The binder covers a largely basic surface of a putative ModE-family transcriptional regulator from Desulfovibrionaceae, where helices bearing exposed aromatic side chains meet neighboring strands and loops. Structures and outcomes throughout are computed, so they are plausible estimates rather than measurements.

Target, possibly one domain of the protein: MKRNPEIILRLRVWLEQEDQTYIGIGSTLLLQQVEKLGSLRKAAEALGMSYRRAWGKLKSAEERIGKPLVEKTKGKGQRFNLSPYGKEVMEEFLQFYLDVEEYATKRATEVLGMDVTKSGEFYRDDME

Starting minibinder, 90 residues: DDDIEITLVDKDYGYAEAKVKKKAMSKKAVEKLAKKAKKLLGDDYSAIVEGEYDKDTDSWIVSVVADEDDSDGDGIYIPKNSDNYKEFLN

Co-folded model of the target and the binder:
């Protein structure tokens, strides 16, 4: 039986508290884009989500965590940087996600006999 | 003031929200809502307006966002990637 080397691994990981999202890959990627672009609106656009959805993700995470994940920069407009805690959470959860993804790739070979490709470039589609 | 009320304001994120029955929705309603939201959010920069249709209540959830890149100052912008973009304005 031939294997298909183009099989794509898709992985969704999030943590919940009291049946609500605590932190997940969607929130993590959003925080990453906020750090890169300095703007929640532009971060949402880059990930293909509405501002309302992006705002909701951050509000839900901040409510469950009990700390701000972003903070306004000084000046006109609604510009944002990550809070110190927001940066820590983003970096730590991203590393956690990548570790789990790598393990899942290894286990696909060991258990399923499949060589799979990591789908890091497809995270925006997976956030649905 | 009358049938269109802002029901949620988050000044920390420059975000305001209203729910508007489909019957009451129009370009004029969006303009009034955006103007009202800008005053509540506290400024003179442009507003970005997004709509999401809720078929269960036959209503638009209208979001008004303060524009971080305020090149025009008084504009109202509706992103092309909003759900139901064309229907929202018609």
């Amino acid at each position: 039986m031939k294997r298909n080397p183009e099989i794509i691994l898709r992985l969704r990981v999030w943590l919940e508290q009291e049946d609500q999202t605590y932190i997940g890959i969607g929130s993590t990627l959003l925080l990453q884009q906020v750090e890169k672009l300095g703007s929640l609106r532009k971060a949402a656009e880059a990930l293909g989500m509405s501002y309302r959805r992006a705002w909701g993700k951050l509000k839900s995470a901040e409510e469950r965590i009990g700390k701000p994940l972003v903070e306004k920069t000084k000046g006109k407009g609604q510009r944002f940087n990550l809070s110190p805690y927001g940066k820590e959470v983003m970096e730590e959860f991203l590393q956690f996600y990548l570790d789990v993804e790598e393990y899942a790739t290894k286990r696909a070979t060991e258990v399923l006999g499949m060589d799979v490709t990591k789908s890091g470039e497809f995270y925006r589609d997976d956030m649905e | 003031d009358d049938d269109i009320e802002i029901t949620l304001v988050d000044k920390d994120y420059g975000y305001a929200e209203a729910k508007v029955k489909k019957k009451a929705m129009s370009k004029k309603a969006v303009e009034k809502l955006a103007k009202k939201a800008k005053k509540l959010l506290g400024d003179d920069y442009s507003a970005i307006v997004e709509g999401e249709y809720d078929k269960d209540t036959d209503s638009w959830i209208v979001s008004v966002v303060a524009d971080e890149d305020d090149s025009d100052g008084d504009g109202i912008y509706i992103p092309k990637n909003s759900d139901n973009y064309k229907e929202f304005l018609n």

Initially, the binder's strands lie across target Y51, R52 and W55. Binder Y13 reaches from a loop toward target L40, L58, V70 and F80, while an acidic loop faces target R41, K42 and R79. Mutated positions always belong to the binder, and each candidate is made from and compared with the incumbent, the best design so far.

Candidate 1 changes D to E at position 10, I to L at position 61 and A to S at position 66, all in strands. The aspartate bonds with target W55 and K59, the isoleucine touches target R52, and the alanine meets target Q78. The candidate ranks far worse. No reliable complex emerges, so contacts cannot show which of these conservative mutations is responsible.

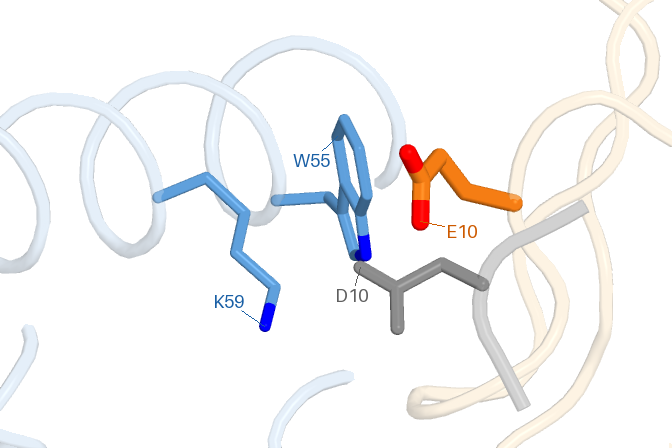
D to E at position 10, with the old side chain gray, the new one orange, and target W55 and K59 blue. Each close-up shows one of several predicted models, with close polar atoms joined by dashes; some don't hold up in repeat predictions, and the text doesn't count them.

Candidate 2 also alters the strands: G to D at position 14, A to G at position 16 and V to F at position 65. The glycine grazes target Q78, the alanine has no lasting contact, and the valine rests on target Y51. Binding is predicted to be severely impaired. The binder's placement becomes uncertain, perhaps because the mutations disturb its sheet or crowd the interface.

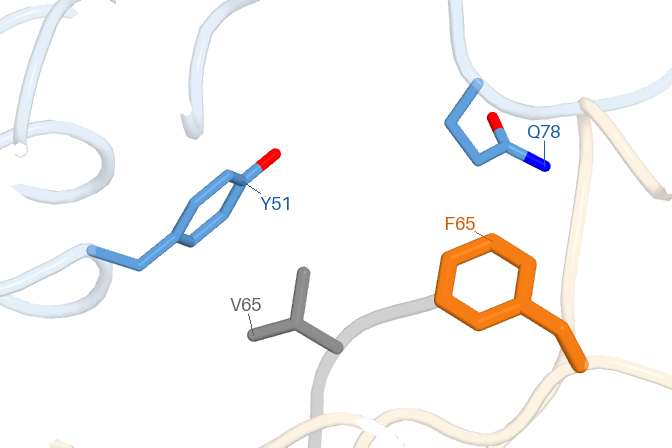
V to F at position 65, overlaid on the earlier pose beside target Y51 and Q78.

In the acidic loop, candidate 3 changes D to F at position 67 and E to L at position 68. The aspartate brushes target R41, and the glutamate hydrogen-bonds to target S39 and the backbone of target L40 and R41. The ranking is essentially unchanged, and the incumbent stays. The phenylalanine lies against target R41 and the leucine against target K76 and G77, so new packing may offset lost hydrogen bonds.

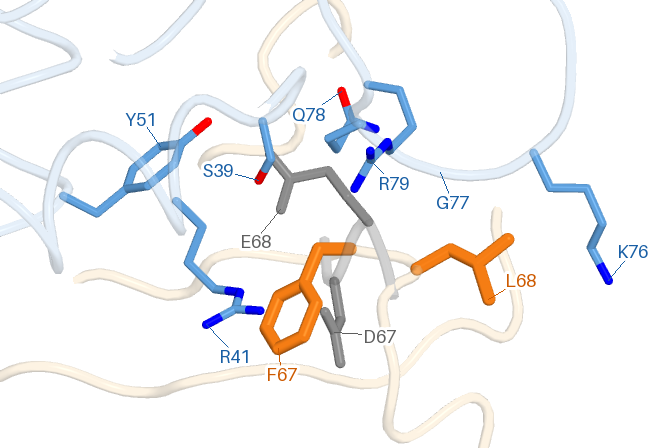
D to F at position 67 and E to L at position 68, near target S39, R41, K76 and G77.

Candidate 4 changes Y to V at position 13 and E to V at position 52. The tyrosine nestles among target L40, W55, L58, V70 and F80 and hydrogen-bonds to target E62; the glutamate, on a strand, pairs with target R52. This design ranks worse. Binder V13 retains only target F80 and the salt bridge disappears, so an underfilled pocket and lost charge pairing could both contribute.

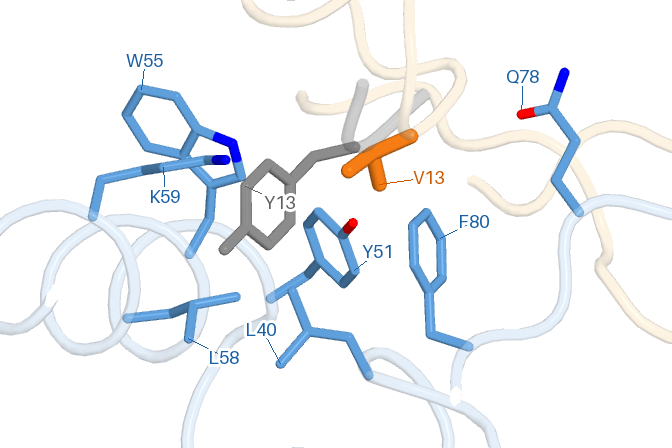
Y to V at position 13, among target L40, W55, L58 and F80.

Candidate 5 changes D to F at position 12, a loop site skimming target K72, Q78 and F80, and I to Y at position 48, a strand site against target R41. The pair is predicted to improve binding and is carried forward. Binder F12 covers target V70, E71, K72 and F80, adding a backbone hydrogen bond to that lysine, while binder Y48 keeps the arginine contact. Burying this partly nonpolar patch plausibly helps, although neither mutation is tested alone.

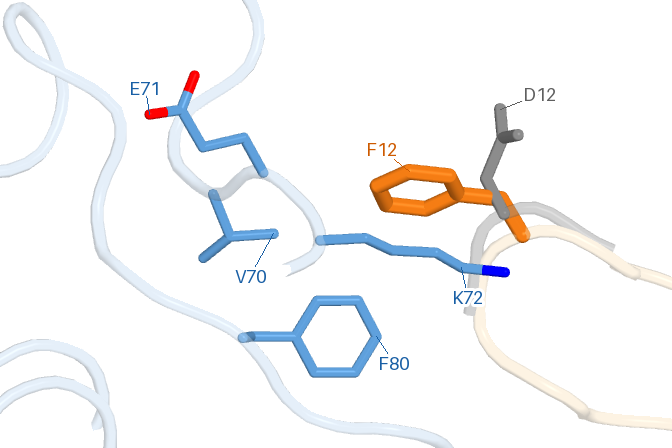
D to F at position 12, beside target V70, E71, K72 and F80.

Candidate 6 changes Y to E at position 13, in the pocket by target W55, and E to D at position 50, where a strand glutamate touches target S50 and hydrogen-bonds to the backbone of target Y51. It ranks much worse, with no dependable binding geometry. Burying a charge is probably costly, and aspartate may be too short to reach the backbone.

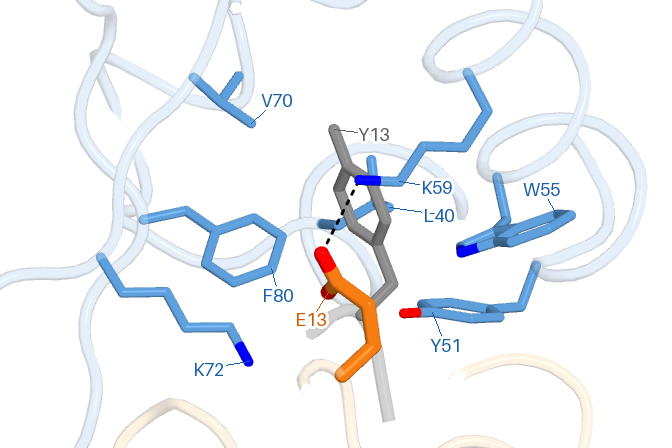
Y to E at position 13, among target L40, W55, V70 and F80.

Candidate 7 combines V to I at position 65, P to A at position 79 and N to Y at position 81. The valine contacts target Y51, while the two loop residues lack stable target partners. Ranking better, this design becomes the incumbent. Binder I65 keeps its contact, A79 stays uninvolved, and Y81 meets target E45 and G48, hydrogen-bonding to the former's backbone. Binder E50 also gains a bond to the backbone of target R52. The broader interface may explain the shared gain.

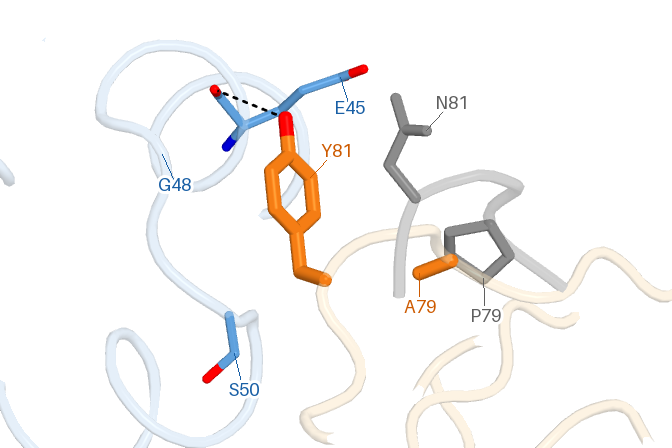
N to Y at position 81 and P to A at position 79, with the old binder overlaid on the new pose near target E45, G48 and S50.

Candidate 8 changes F to Y at position 12, over target V70, E71, K72 and F80, and E to R at position 52, which pairs with target R52. These mutations are predicted to impair binding. The tyrosine gains a hydrogen bond to the backbone of target K72 but leaves target V70 and E71. The arginine puts positive charge beside target R52, probably turning attraction into repulsion.

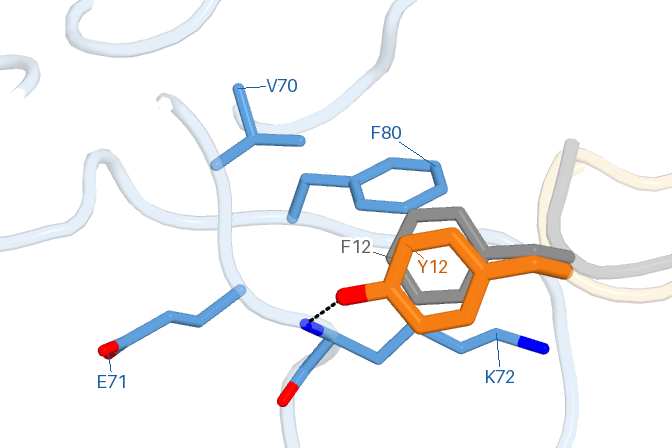
F to Y at position 12, beside target V70, E71, K72 and F80.

Candidate 9 changes only Y to F at position 48, against target R41. It ranks about level and is not adopted. The ring still meets the arginine, suggesting that the hydroxyl adds little.

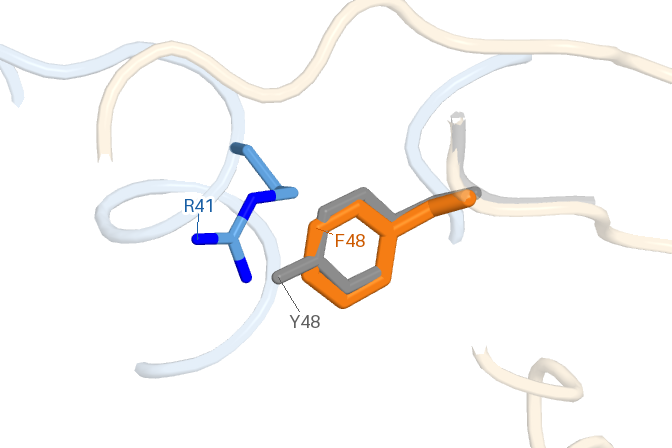
Y to F at position 48, beside target R41.

Candidate 10 changes G to H at position 14, Y to F at position 15 and E to F at position 50. The glycine grazes target Q78, the tyrosine spans target Y51, R52 and W55, and the glutamate bonds to the backbone of target Y51 and R52. The result ranks worse. Binder H14 only brushes target K72, F15 preserves the ring contacts, and F50 turns to target R41. Losing the backbone bonds, along with the salt bridge from binder E52, is a likely cost.

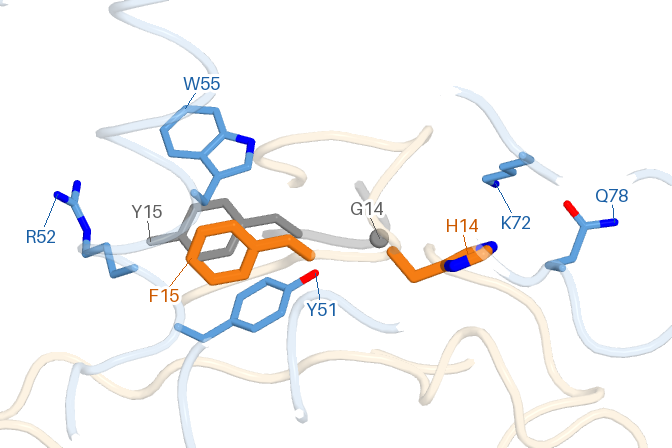
Y to F at position 15 and G to H at position 14, near target Y51, R52, W55 and K72.

Candidate 11 changes Y to T at position 45, a loop site resting on target G77. This single mutation is predicted to improve binding and is retained. The threonine makes no persistent target contact, but binder I65 now reaches target R41 and binder D70 meets target K76. Removing the bulky ring may let its neighbors settle closer.

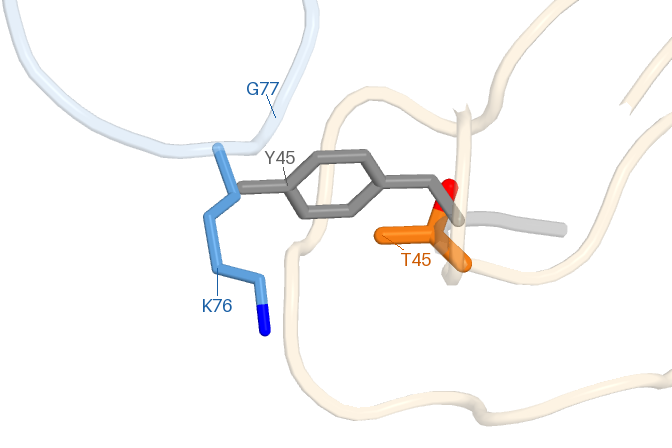
Y to T at position 45, near target K76 and G77.

Candidate 12 changes D to E at position 10, which engages target W55 and K59, and D to E at position 67, now bonded backbone to backbone with target Q78. Predicted binding is strongly impaired. Binder E10 keeps the salt bridge but loses the tryptophan hydrogen bond, and binder E67 trades its backbone bond for target S39 and R41. With charge conserved, the extra length probably upsets the fit.

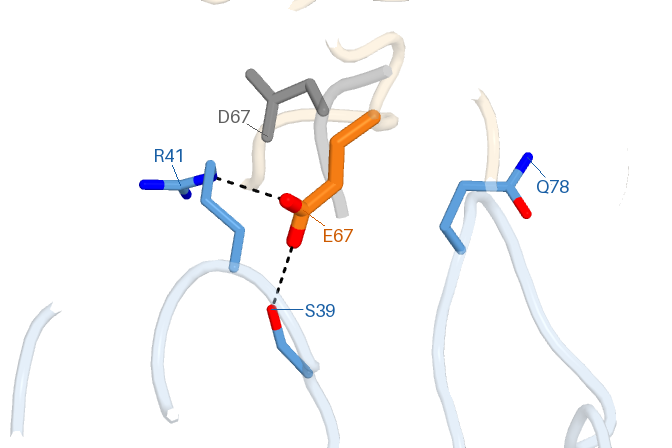
D to E at position 67, near target S39, R41 and Q78.

Candidate 13 changes F to E at position 12, I to Y at position 65 and Y to N at position 81. The outgoing residues touch, respectively, the patch around target V70, target R41 and Y51, and now target M49. The combination ranks far worse. Binder E12 hardly reaches the target, whereas binder Y65 keeps its partners and binder N81 bonds to the backbone of target M49. Lost aromatic packing at position 12 is one plausible cause.

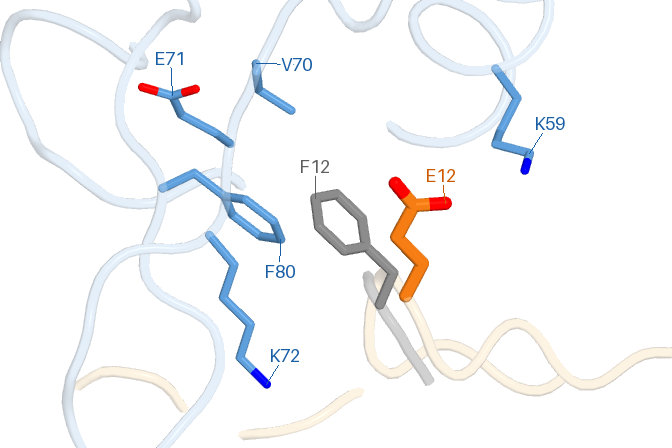
F to E at position 12, beside target V70, E71, K72 and F80.

Candidate 14 changes F to Y at position 12, on that same patch, and E to R at position 50, which holds the backbone of target Y51 and R52. It ranks worse than the incumbent. The tyrosine again leaves target V70 and E71, and the arginine forfeits the backbone bonds and approaches target R41. Backbone amides at the start of a helix generally suit an acid, which may explain part of the loss.

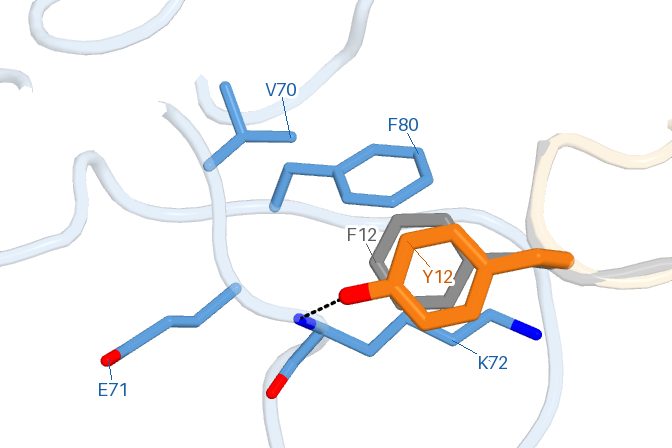
F to Y at position 12, with target V70, E71, K72 and F80.

Along one strand, candidate 15 changes S to R at position 63, which skims target R52, and I to M at position 65, which touches target R41 and Y51. Together they are predicted to impair binding greatly. The new arginine presses against the like-charged target R52, the methionine keeps only target Y51, and binder E50 loses target S50 and Y51. Repulsion may be prying this region apart.

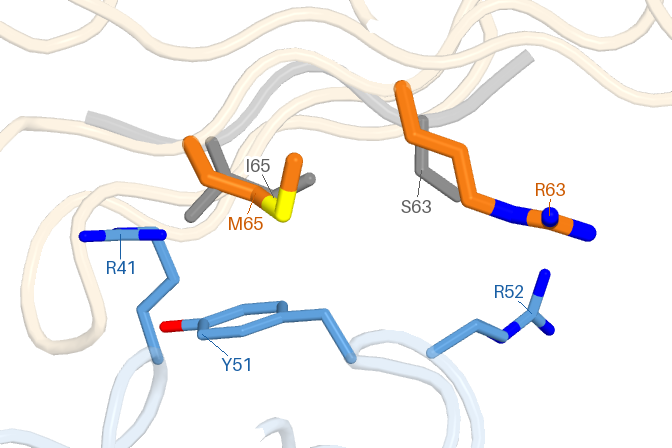
S to R at position 63 and I to M at position 65, near target R41, Y51 and R52.

Candidate 16 changes Y to L at position 15, across target Y51, R52 and W55, and E to K at position 50, bonded to the adjacent target backbone. The design ranks far worse and cannot be placed reliably. Leucine offers less flat surface and lysine cannot accept the backbone hydrogen bonds, so both may contribute.

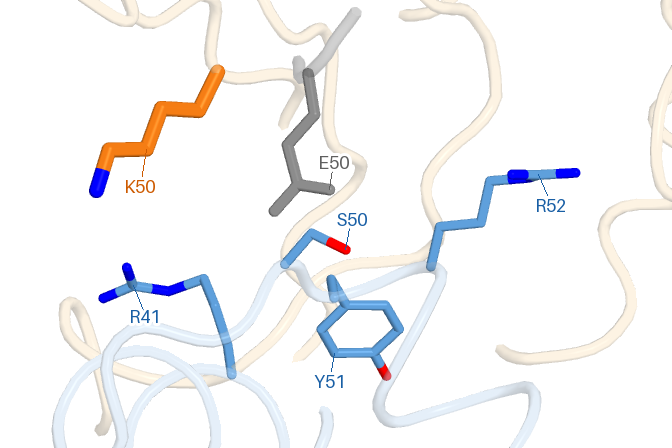
E to K at position 50, overlaid on the earlier pose beside target R41, S50, Y51 and R52.

Candidate 17 changes F to L at position 12, on the patch around target V70, and Y to F at position 13, in the pocket beside target E62. This is predicted to impair binding. The leucine leaves the patch, making a backbone hydrogen bond to target Q78, while the phenylalanine stays in the pocket but loses target L58 and E62. Either the missing ring or the missing hydroxyl could matter.

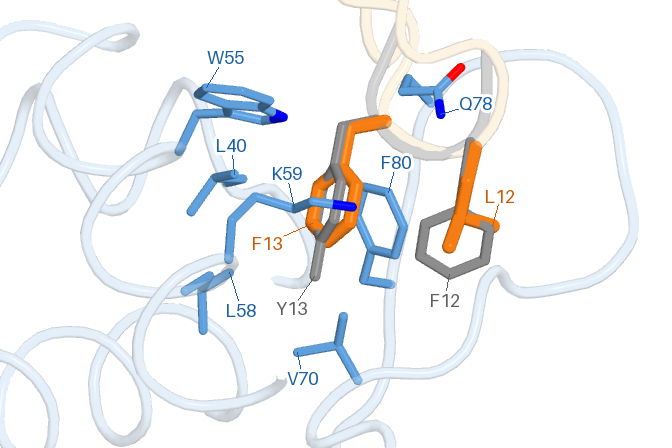
F to L at position 12 and Y to F at position 13, among target W55, L58, V70, Q78 and F80.

Candidate 18 changes E to D at position 17, a strand site paired with target R52, and E to I at position 68, now paired with target R41 and K42. It ranks worse. The aspartate preserves its salt bridge, but the isoleucine finds no steady partner and its neighbors release target Q78, suggesting a loosened acidic loop.

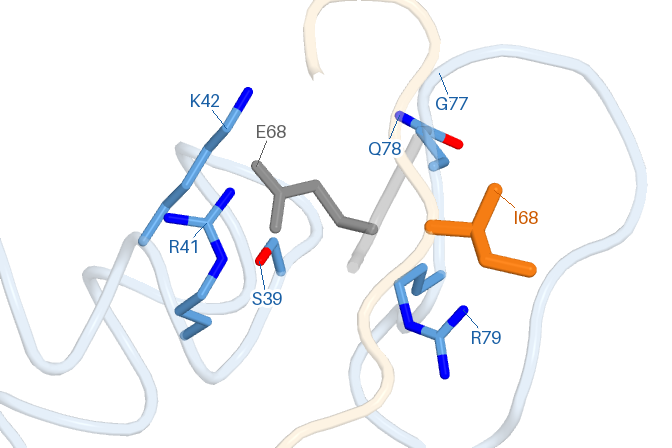
E to I at position 68, near target S39, R41, K42, Q78 and R79.

Candidate 19 changes D to N at position 83, a loop site near the like-charged target D125. Predicted binding is about the same, and the incumbent stands. The asparagine removes the like-charge pairing and hydrogen-bonds to target S50, so the contacts do not explain the lack of gain.

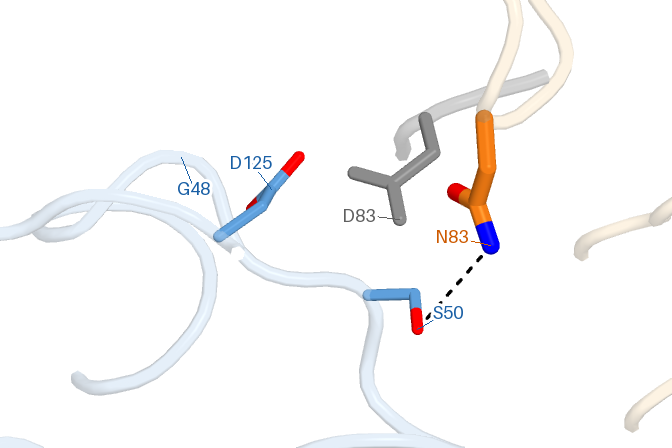
D to N at position 83, near target G48, S50 and D125.

The best design overall is candidate 11, which ranks far better than the start and has a confidently predicted interface. It carries the new binder residues F12, T45, Y48, I65, A79 and Y81.

Final sequence: DDDIEITLVDKFYGYAEAKVKKKAMSKKAVEKLAKKAKKLLGDDTSAYVEGEYDKDTDSWIVSVIADEDDSDGDGIYIAKYSDNYKEFLN

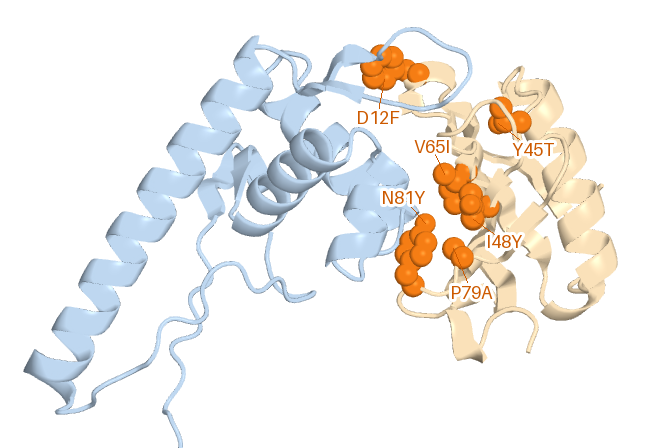
The final complex, with the target pale blue, the binder pale orange and the side chains that differ from the start as orange spheres.

Against this target, the predictions favor aromatic anchors surrounded by well-placed acids. On the binder, F12 covers the patch around target V70 and F80, Y13 fills the adjoining pocket and bonds to target E62, and Y15 spans target Y51, R52 and W55. Position 48 accepts either tyrosine or phenylalanine against target R41, and the better designs have compact, branched isoleucine or valine at position 65. Threonine is preferred to tyrosine at position 45, the only gain traced to a single mutation; most other preferences are inferred from combinations.

The favored acids are aspartate at position 10 for target W55 and K59, glutamate at position 50 for the backbone of target Y51 and R52, carboxylates at positions 17 and 52 for target R52, and an acidic loop around position 68. The predictions argue against positive charge near target R41 and R52, small or charged replacements for the aromatic anchors, bulky rings at position 65, and treating aspartate and glutamate as interchangeable.